The binder covers a surface of an AfsR/SARP family transcriptional regulator from Micromonosporaceae where helices meet loops and strands, and exposed hydrophobic side chains lie among charged ones. It is a 67-residue minibinder with three helices. All structures and binding effects described here are computed, and none is measured.

Target sequence: MTVQFRVLGPPEVVRNGRVVPLGGPKQQALLALFLLRPNRFVAAGWLVDALWDARPPASAQTTLRTYVAGLRRAVEPQRSHREPARVLRSHPRGYELRVDADAVDADGVLGG

Starting binder: MEEEEDKLLKEIVRLMASLDVSPEARRSLMEKRAELSARLIKNADNIKARIETLKEMLEILKEVKKQ

Co-folded model of the target and the binder:
Amino acid sequence: MTVQFRVLGPPEVVRNGRVVPLGGPKQQALLALFLLRPNRFVAAGWLVDALWDARPPASAQTTLRTYVAGLRRAVEPQRSHREPARVLRSHPRGYELRVDADAVDADGVLGG
Amino acid sequence: MEEEEDKLLKEIVRLMASLDVSPEARRSLMEKRAELSARLIKNADNIKARIETLKEMLEILKEVKKQ
């Protein structure tokens, strides 16, 4: 199983040579924010500010968690429901996307 | 420095979300993206290098949008 990422135009998760649907513009923006700050802790509050600017909805934190859950399913396919999250990790106040250098916009970002 | 990185990240993401590019512009973007993305990952702990890379990404996206 291989997971690849594209960050520039548009942000995409590619799993086994196929683009995995992420949903709408906010989910795509979330992926880009992680890919542009890879292998580093990213605060949930910062993500809310980045996604909704100065006017987050009252449900922003819950909506963010929903978006992260969807992204996690895209990057960590259903190999086992009991496996801990290895690619998109949750921390008490944020998240971390762990990627190798050859997994983002790699030269072989074609069907595999 | 962190403030500059944060602004660049948000601006890049905002620009990508609004970008409607020609197939030729997309090809030019794709040719450069692997190098730039690898530099971001390689320089996770070097904020000056990250800012330099993010500025290059932003310039490329702006150029693509002008086309």
């Amino acid at each position: 199983m291989t997971v690849q990422f594209r960050v520039l135009g548009p942000p995409e998760v590619v799993r086994n040579g196929r683009v995995v649907p992420l949903g709408g513009p906010k989910q795509q923006a979330l992926l880009a924010l992680f890919l542009l700050r890879p292998n580093r802790f990213v605060a949930a509050g910062w993500l809310v500010d980045a996604l909704w600017d100065a006017r987050p909805p009252a449900s922003a934190q819950t909506t963010l968690r929903t978006y992260v859950a969807g992204l996690r399913r895209a990057v960590e396919p259903q190999r086992s429901h009991r496996e801990p999250a290895r690619v998109l990790r949750s921390h008490p106040r944020g998240y971390e996307l762990r990627v190798d250098a050859d997994a983002v916009d790699a030269d072989g970002v074609l069907g595999g | 420095m962190e403030e500059e990185e944060d602004k660049l990240l948000k601006e890049i993401v905002r620009l990508m979300a609004s970008l409607d590019v020609s197939p030729e512009a997309r090809r030019s973007l794709m040719e450069k993206r692997a190098e730039l993305s690898a530099r971001l990952i390689k320089n996770a702990d070097n904020i000056k290098a990250r800012i330099e890379t993010l500025k290059e990404m932003l310039e490329i996206l702006k150029e693509v949008k002008k086309q």

Each variant carries two binder mutations and is compared with the reference, the best design so far, initially the starting binder.

## Variant 1

Combining p.Met30Gly and p.Arg33Gln in helix 2 leaves predicted binding essentially unchanged. Gln33 gives up arginine's salt bridge to target Asp105, but removes a positive charge near target Arg6 and hydrogen-bonds to the target backbone at Val7 as well as Leu8. These effects may offset each other. The reference stays.

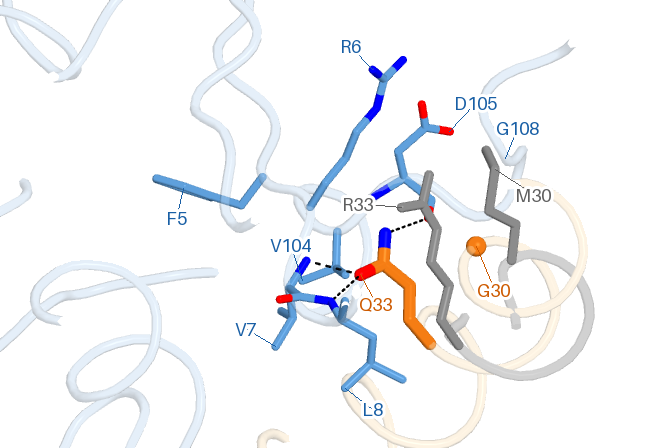
Binder p.Arg33Gln and p.Met30Gly near target Arg6, Leu8 and Asp105, with old side chains gray, new ones orange and target residues blue. In every panel, a dashed line is a polar contact in that particular model; the text goes by what most predictions agree on, which may be fewer bonds.

## Variant 2

With p.Ile41Leu in helix 2 and p.Leu61Met in helix 3, the design ranks about level and is not retained. Leu41 keeps target Pro38, Ala101 and Val104 but loses Val99 and Asp100, while Met61 only grazes target Leu8. Some hydrophobic reshaping appears tolerable.

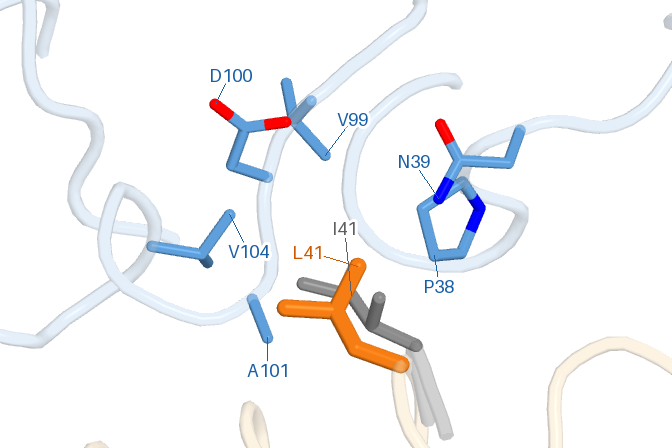
Binder p.Ile41Leu beside target Pro38, Val99, Ala101 and Val104.

## Variant 3

The loop mutation p.Ala44Ile, together with p.Leu54Glu in helix 3, is predicted to weaken binding greatly. No reliable bound arrangement emerges. In the reference, binder Leu54 rests against target Leu36, so burying a carboxylate there is a plausible cause, although Ile44 may contribute.

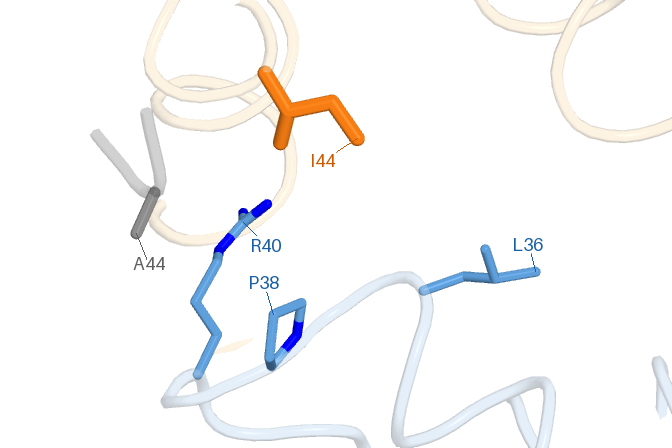
Binder p.Ala44Ile, superimposed on the reference pose, near target Pro38 and Arg40.

## Variant 4

The modelled interface deteriorates with p.Lys10Tyr in helix 1 and p.Arg50Lys in helix 3. Tyr10 hydrogen-bonds to target Asp53 but loses lysine's packing on Trp46. Lys50 reaches the target backbone at Leu36, yet no longer packs against Arg40 and remains near positive charges. The lost packing may outweigh the new bonds.

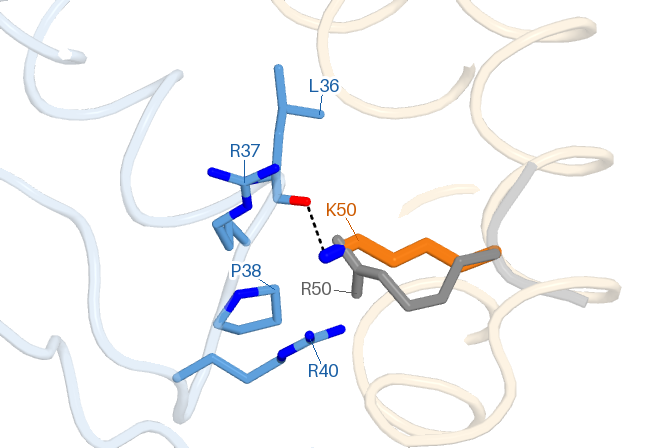
Binder p.Arg50Lys near target Leu36, Arg37 and Arg40.

## Variant 5

A design carrying p.Lys10Arg and, in helix 2, p.Ser37Arg ranks lower, and its placement is uncertain. The small binder Ser37 lies against target Val104 and hydrogen-bonds to Asp105 in the reference. Arginine may be too bulky there, but the change at position 10 cannot be excluded.

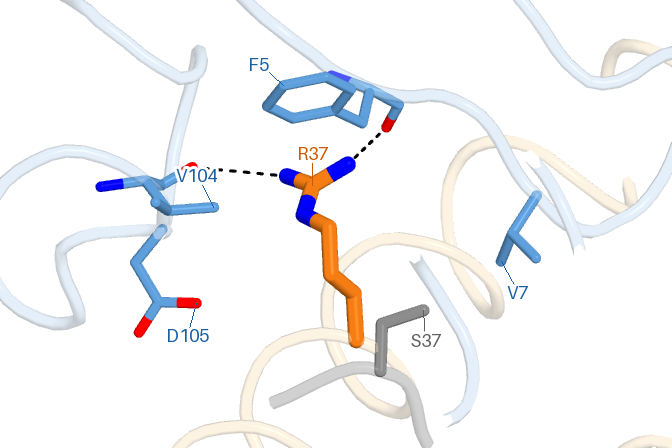
Binder p.Ser37Arg beside target Val104 and Asp105.

## Variant 6

Introducing p.Ile12Met in helix 1 with p.Ala44Gly makes little predicted difference, so the reference stands. Met12 covers target Leu36 as isoleucine does, consistent with a site accepting either hydrophobic shape. Gly44, like alanine, hardly reaches the target.

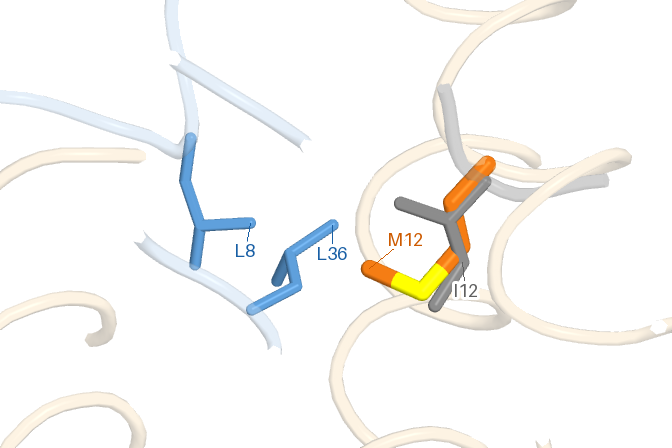
Binder p.Ile12Met near target Leu8 and Leu36.

## Variant 7

The pair p.Glu5Lys, in helix 1, and p.Ile41Arg ranks far lower and yields no dependable pose. Binder Glu5 normally forms salt bridges with target Arg37 and Arg40, which would repel lysine. Arg41 would bring charge into the largely nonpolar patch around target Pro38 and Val104. Either could be responsible.

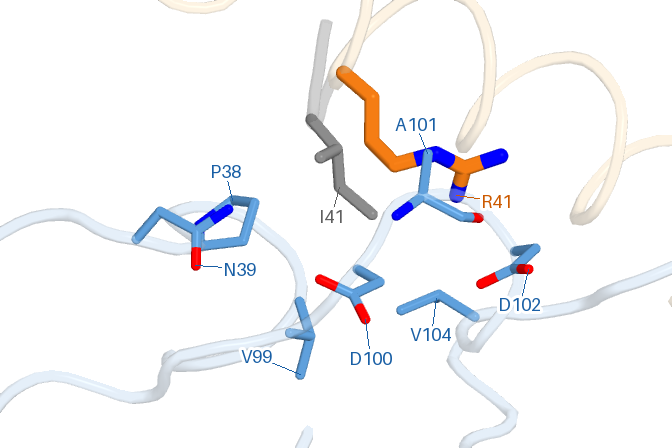
Binder p.Ile41Arg, superimposed on the reference pose, near target Pro38, Val99 and Val104.

## Variant 8

Predicted binding weakens sharply with p.Met16Leu in helix 1 and p.Met57Lys in helix 3. The complex cannot be modelled with confidence. In the reference, Met16 touches target Leu8 and Ala32, and Met57 covers target Leu36. Charge beside Leu36 is again suspect, though branched leucine may also fit poorly.

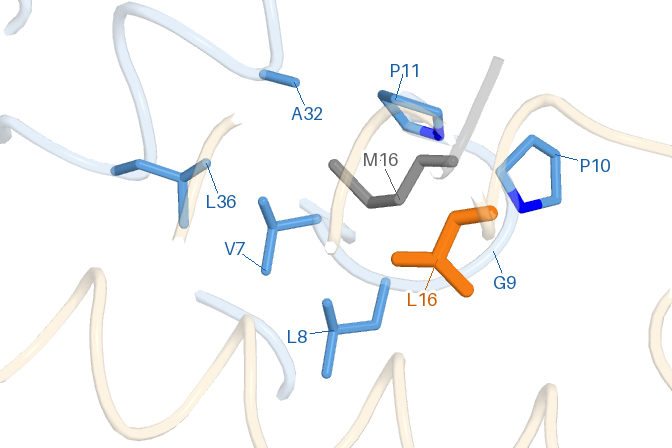
Binder p.Met16Leu, superimposed on the reference pose, near target Leu8 and Ala32.

## Variant 9

Neither a gain nor a loss is evident in the ranking for p.Arg33Asn with p.Ala44Tyr. Asn33 keeps contact with target Leu8 and replaces the Asp105 salt bridge with a hydrogen bond, while Tyr44 meets target Asn39. Position 33 apparently need not be positive. The reference is unchanged.

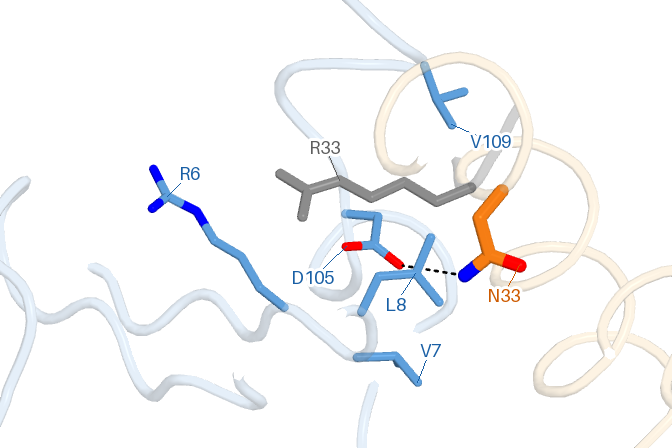
Binder p.Arg33Asn near target Leu8 and Asp105.

## Variant 10

Together, p.Arg33Gln and p.Ala38Gln in helix 2 are predicted to strengthen binding. Gln33 again bonds to the target backbone at Val7 and Leu8. Gln38 reaches target Asp105, where alanine makes no stable contact, although binder Ser37 loses its hold on that residue. Comparison with variant 1 suggests that the longer side chain at 38 helps, but position 30 also differs. This design becomes the reference.

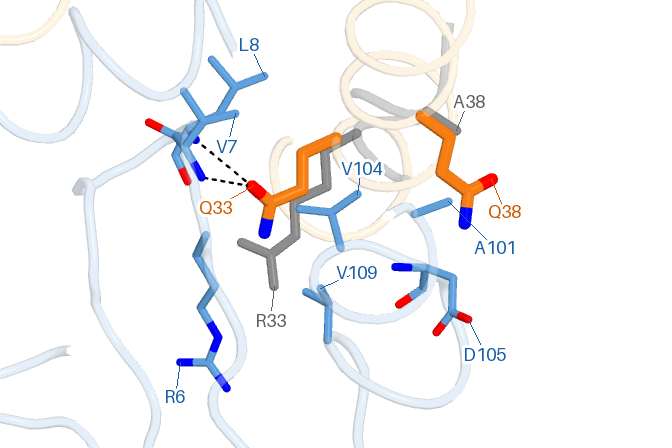
Binder p.Arg33Gln and p.Ala38Gln near target Val7, Leu8 and Asp105.

## Variant 11

The modelled interface improves with p.Leu9Ile in helix 1 and p.Asp20Arg in the following loop. Ile9 keeps leucine's target partners, Leu36, Arg37 and Trp46, while binder Val13 gains contact with target Ala32, perhaps through better seating of the helix. Neither residue at 20 engages the target steadily, though altered charge could matter. Both mutations enter the reference.

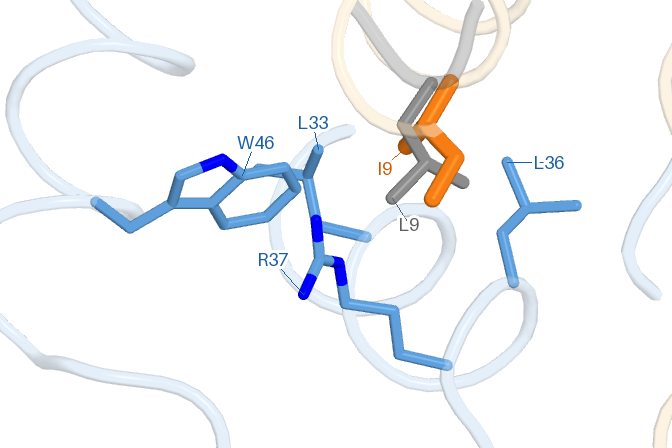
Binder p.Leu9Ile among target Leu36, Arg37 and Trp46.

## Variant 12

The reversion p.Ile9Leu, accompanied by p.Glu31Lys in helix 2, ranks lower. Position 9 keeps its partners, but binder Val13 loses target Ala32. This supports a preference for isoleucine without isolating it, since Lys31, which just brushes target Leu110, also changes the charge.

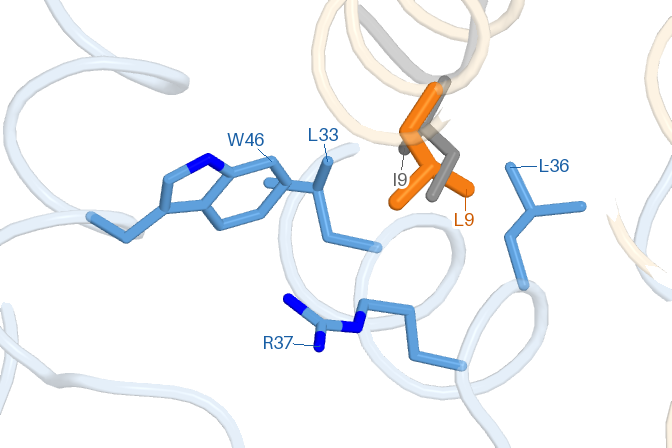
Binder p.Ile9Leu among target Leu36, Arg37 and Trp46.

## Variant 13

Pairing p.Asp6Ile in helix 1 with p.Ile41Tyr makes the modelled interface deteriorate markedly. Ile6 still touches target Trp46 but cannot reproduce aspartate's hydrogen bond to it or salt bridge to target Arg37. Tyr41 preserves its packing and adds a bond to the target's Leu35 backbone. Losing aspartate seems the likelier cause, although the bulky ring may disturb helix 2.

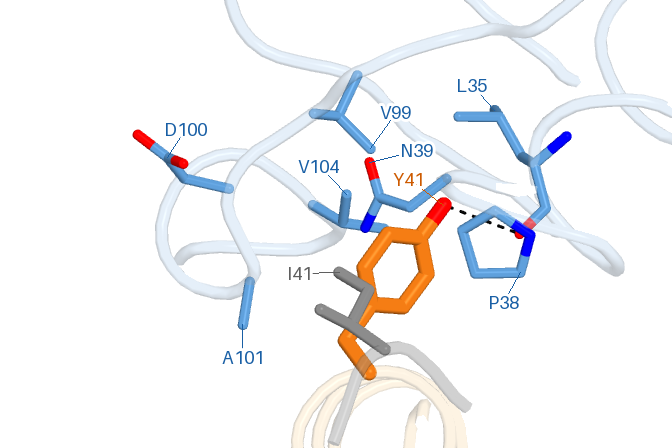
Binder p.Ile41Tyr near target Leu35, Pro38 and Val104.

## Variant 14

Weaker binding is predicted for p.Met30Tyr with p.Ala34Gly, both in helix 2. Tyr30 stays against target Arg6 and gains a hydrogen bond to Glu12. Gly34, however, loses alanine's contacts with target Asp105 and Ala106, and glycine tends to destabilize helices, which may erase any benefit.

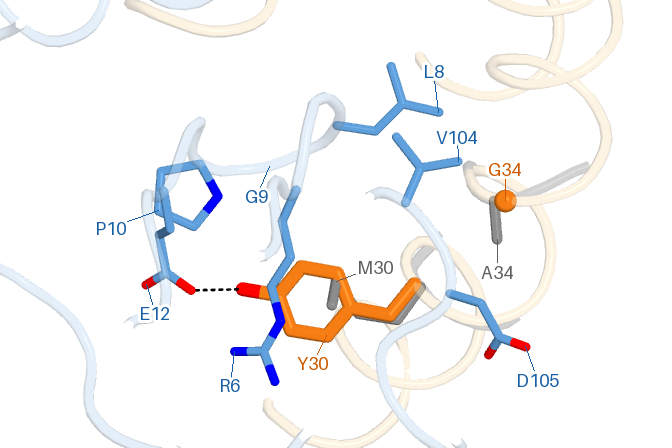
Binder p.Met30Tyr and p.Ala34Gly near target Arg6, Glu12 and Asp105.

## Variant 15

With p.Met16Ile and p.Ala34Tyr, the design falls below the reference. Ile16 retains target Leu8 and adds Pro11. Tyr34 keeps target Ala106 but loses Asp105, and binder Ile41 parts from target Val104, suggesting that the large ring shifts helix 2.

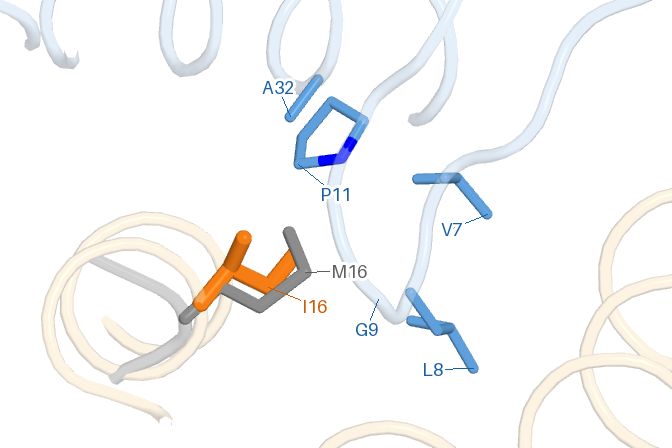
Binder p.Met16Ile near target Leu8 and Pro11.

## Variant 16

The mutations p.Leu29Trp, in helix 2, and p.Leu54Val rank much lower. Trp29 makes fuller contact with target Leu8, but the shorter Val54 no longer reaches target Leu36. As in variant 3, losing leucine's cover of Leu36 may be costly, though tryptophan's bulk is another possibility.

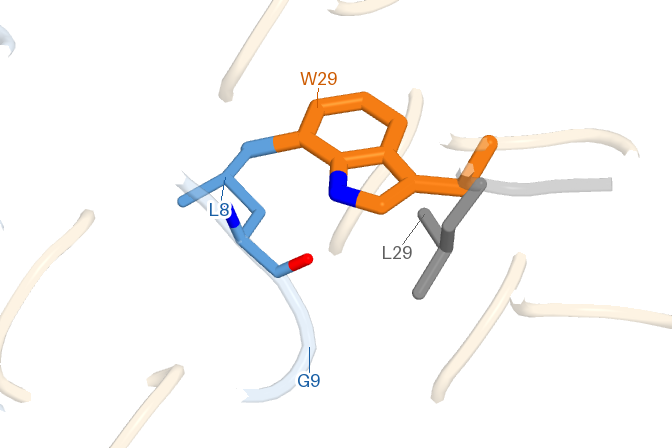
Binder p.Leu29Trp beside target Leu8 and Gly9.

## Variant 17

A large loss of predicted binding follows p.Ala34Glu with p.Arg50Asn. Neither new side chain holds a stable contact: position 34 loses target Asp105 and Ala106, and position 50 loses target Arg40. Repulsion between Glu34 and Asp105 could explain why binder Ser37 and Ile41 also leave target Val104.

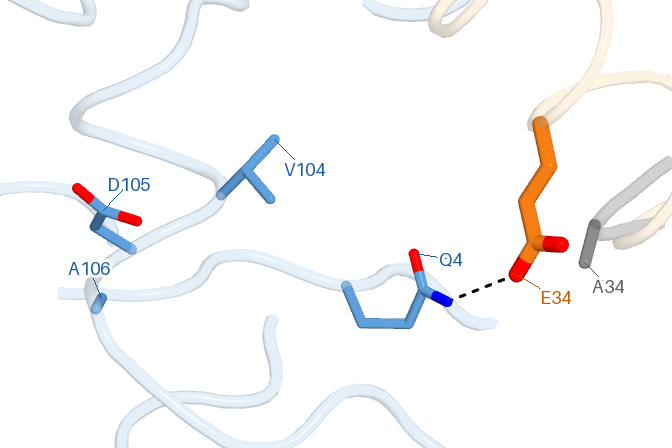
Binder p.Ala34Glu near target Val104, Asp105 and Ala106.

## Variant 18

Combining p.Val13Phe in helix 1 with p.Gln33Glu is predicted to weaken binding substantially. Phe13 loses target Ala32 and extends to Ala50 and Leu51, while binder Lys10 loses its salt bridge to target Asp49, suggesting crowding. Glu33 keeps glutamine's contacts, so these do not explain the decline, though partly burying its charge may be unfavorable.

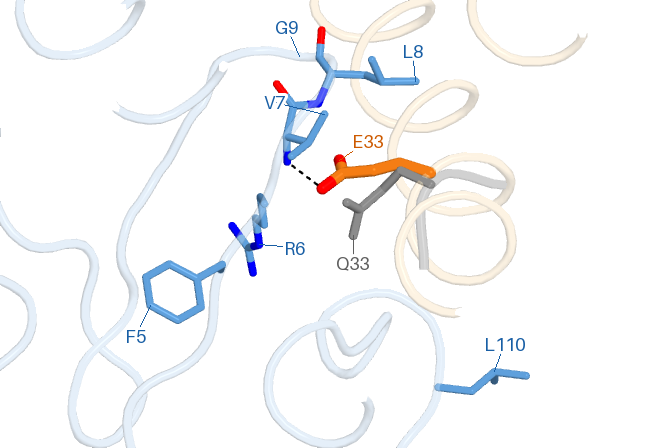
Binder p.Gln33Glu near target Arg6, Val7 and Leu8.

## The resulting design

Variant 11 is the best overall, carrying p.Leu9Ile, p.Asp20Arg, p.Arg33Gln and p.Ala38Gln. It ranks far above the start, with a confidently predicted interface.

Final binder: MEEEEDKLIKEIVRLMASLRVSPEARRSLMEKQAELSQRLIKNADNIKARIETLKEMLEILKEVKKQ

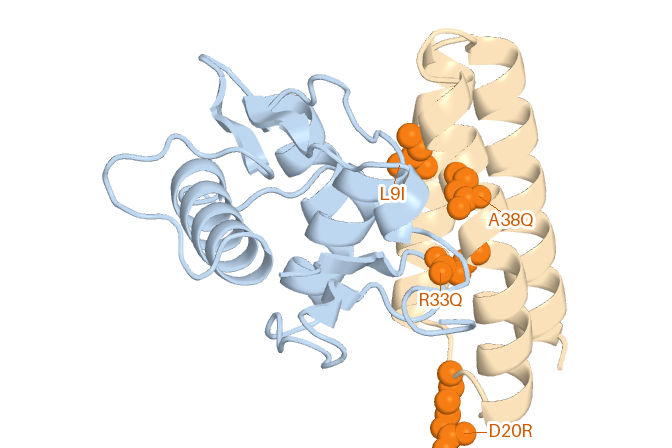
The final complex, with the target pale blue, the binder pale orange and side chains that differ from the start as orange spheres.

Because the mutations come in pairs, individual preferences remain inferences. The predictions favor hydrophobic cover of target Leu36 by binder Ile9, Ile12, Leu40, Leu54 and Met57, with Met16 and Leu61 against target Leu8. Compact Val13 suits the target helix around Ala32, and isoleucine or leucine at 41 suits the patch at Pro38 and Val104.

Around this core, they favor acidic binder residues 5 and 6 facing target Arg40 and Arg37, Lys10 against Trp46, and Arg50 against Arg40 despite their like charges. Helix 2 fares best with neutral Gln33 bonding to the target backbone, small Ala34 and Ser37, and Gln38 reaching target Ala101 and Val104. The predictions argue against charge at binder positions 41, 54 and 57, a shorter side chain at 54, bulk at 13, 34 or 37, glycine or glutamate at 34, and loss of the acids at 5 and 6.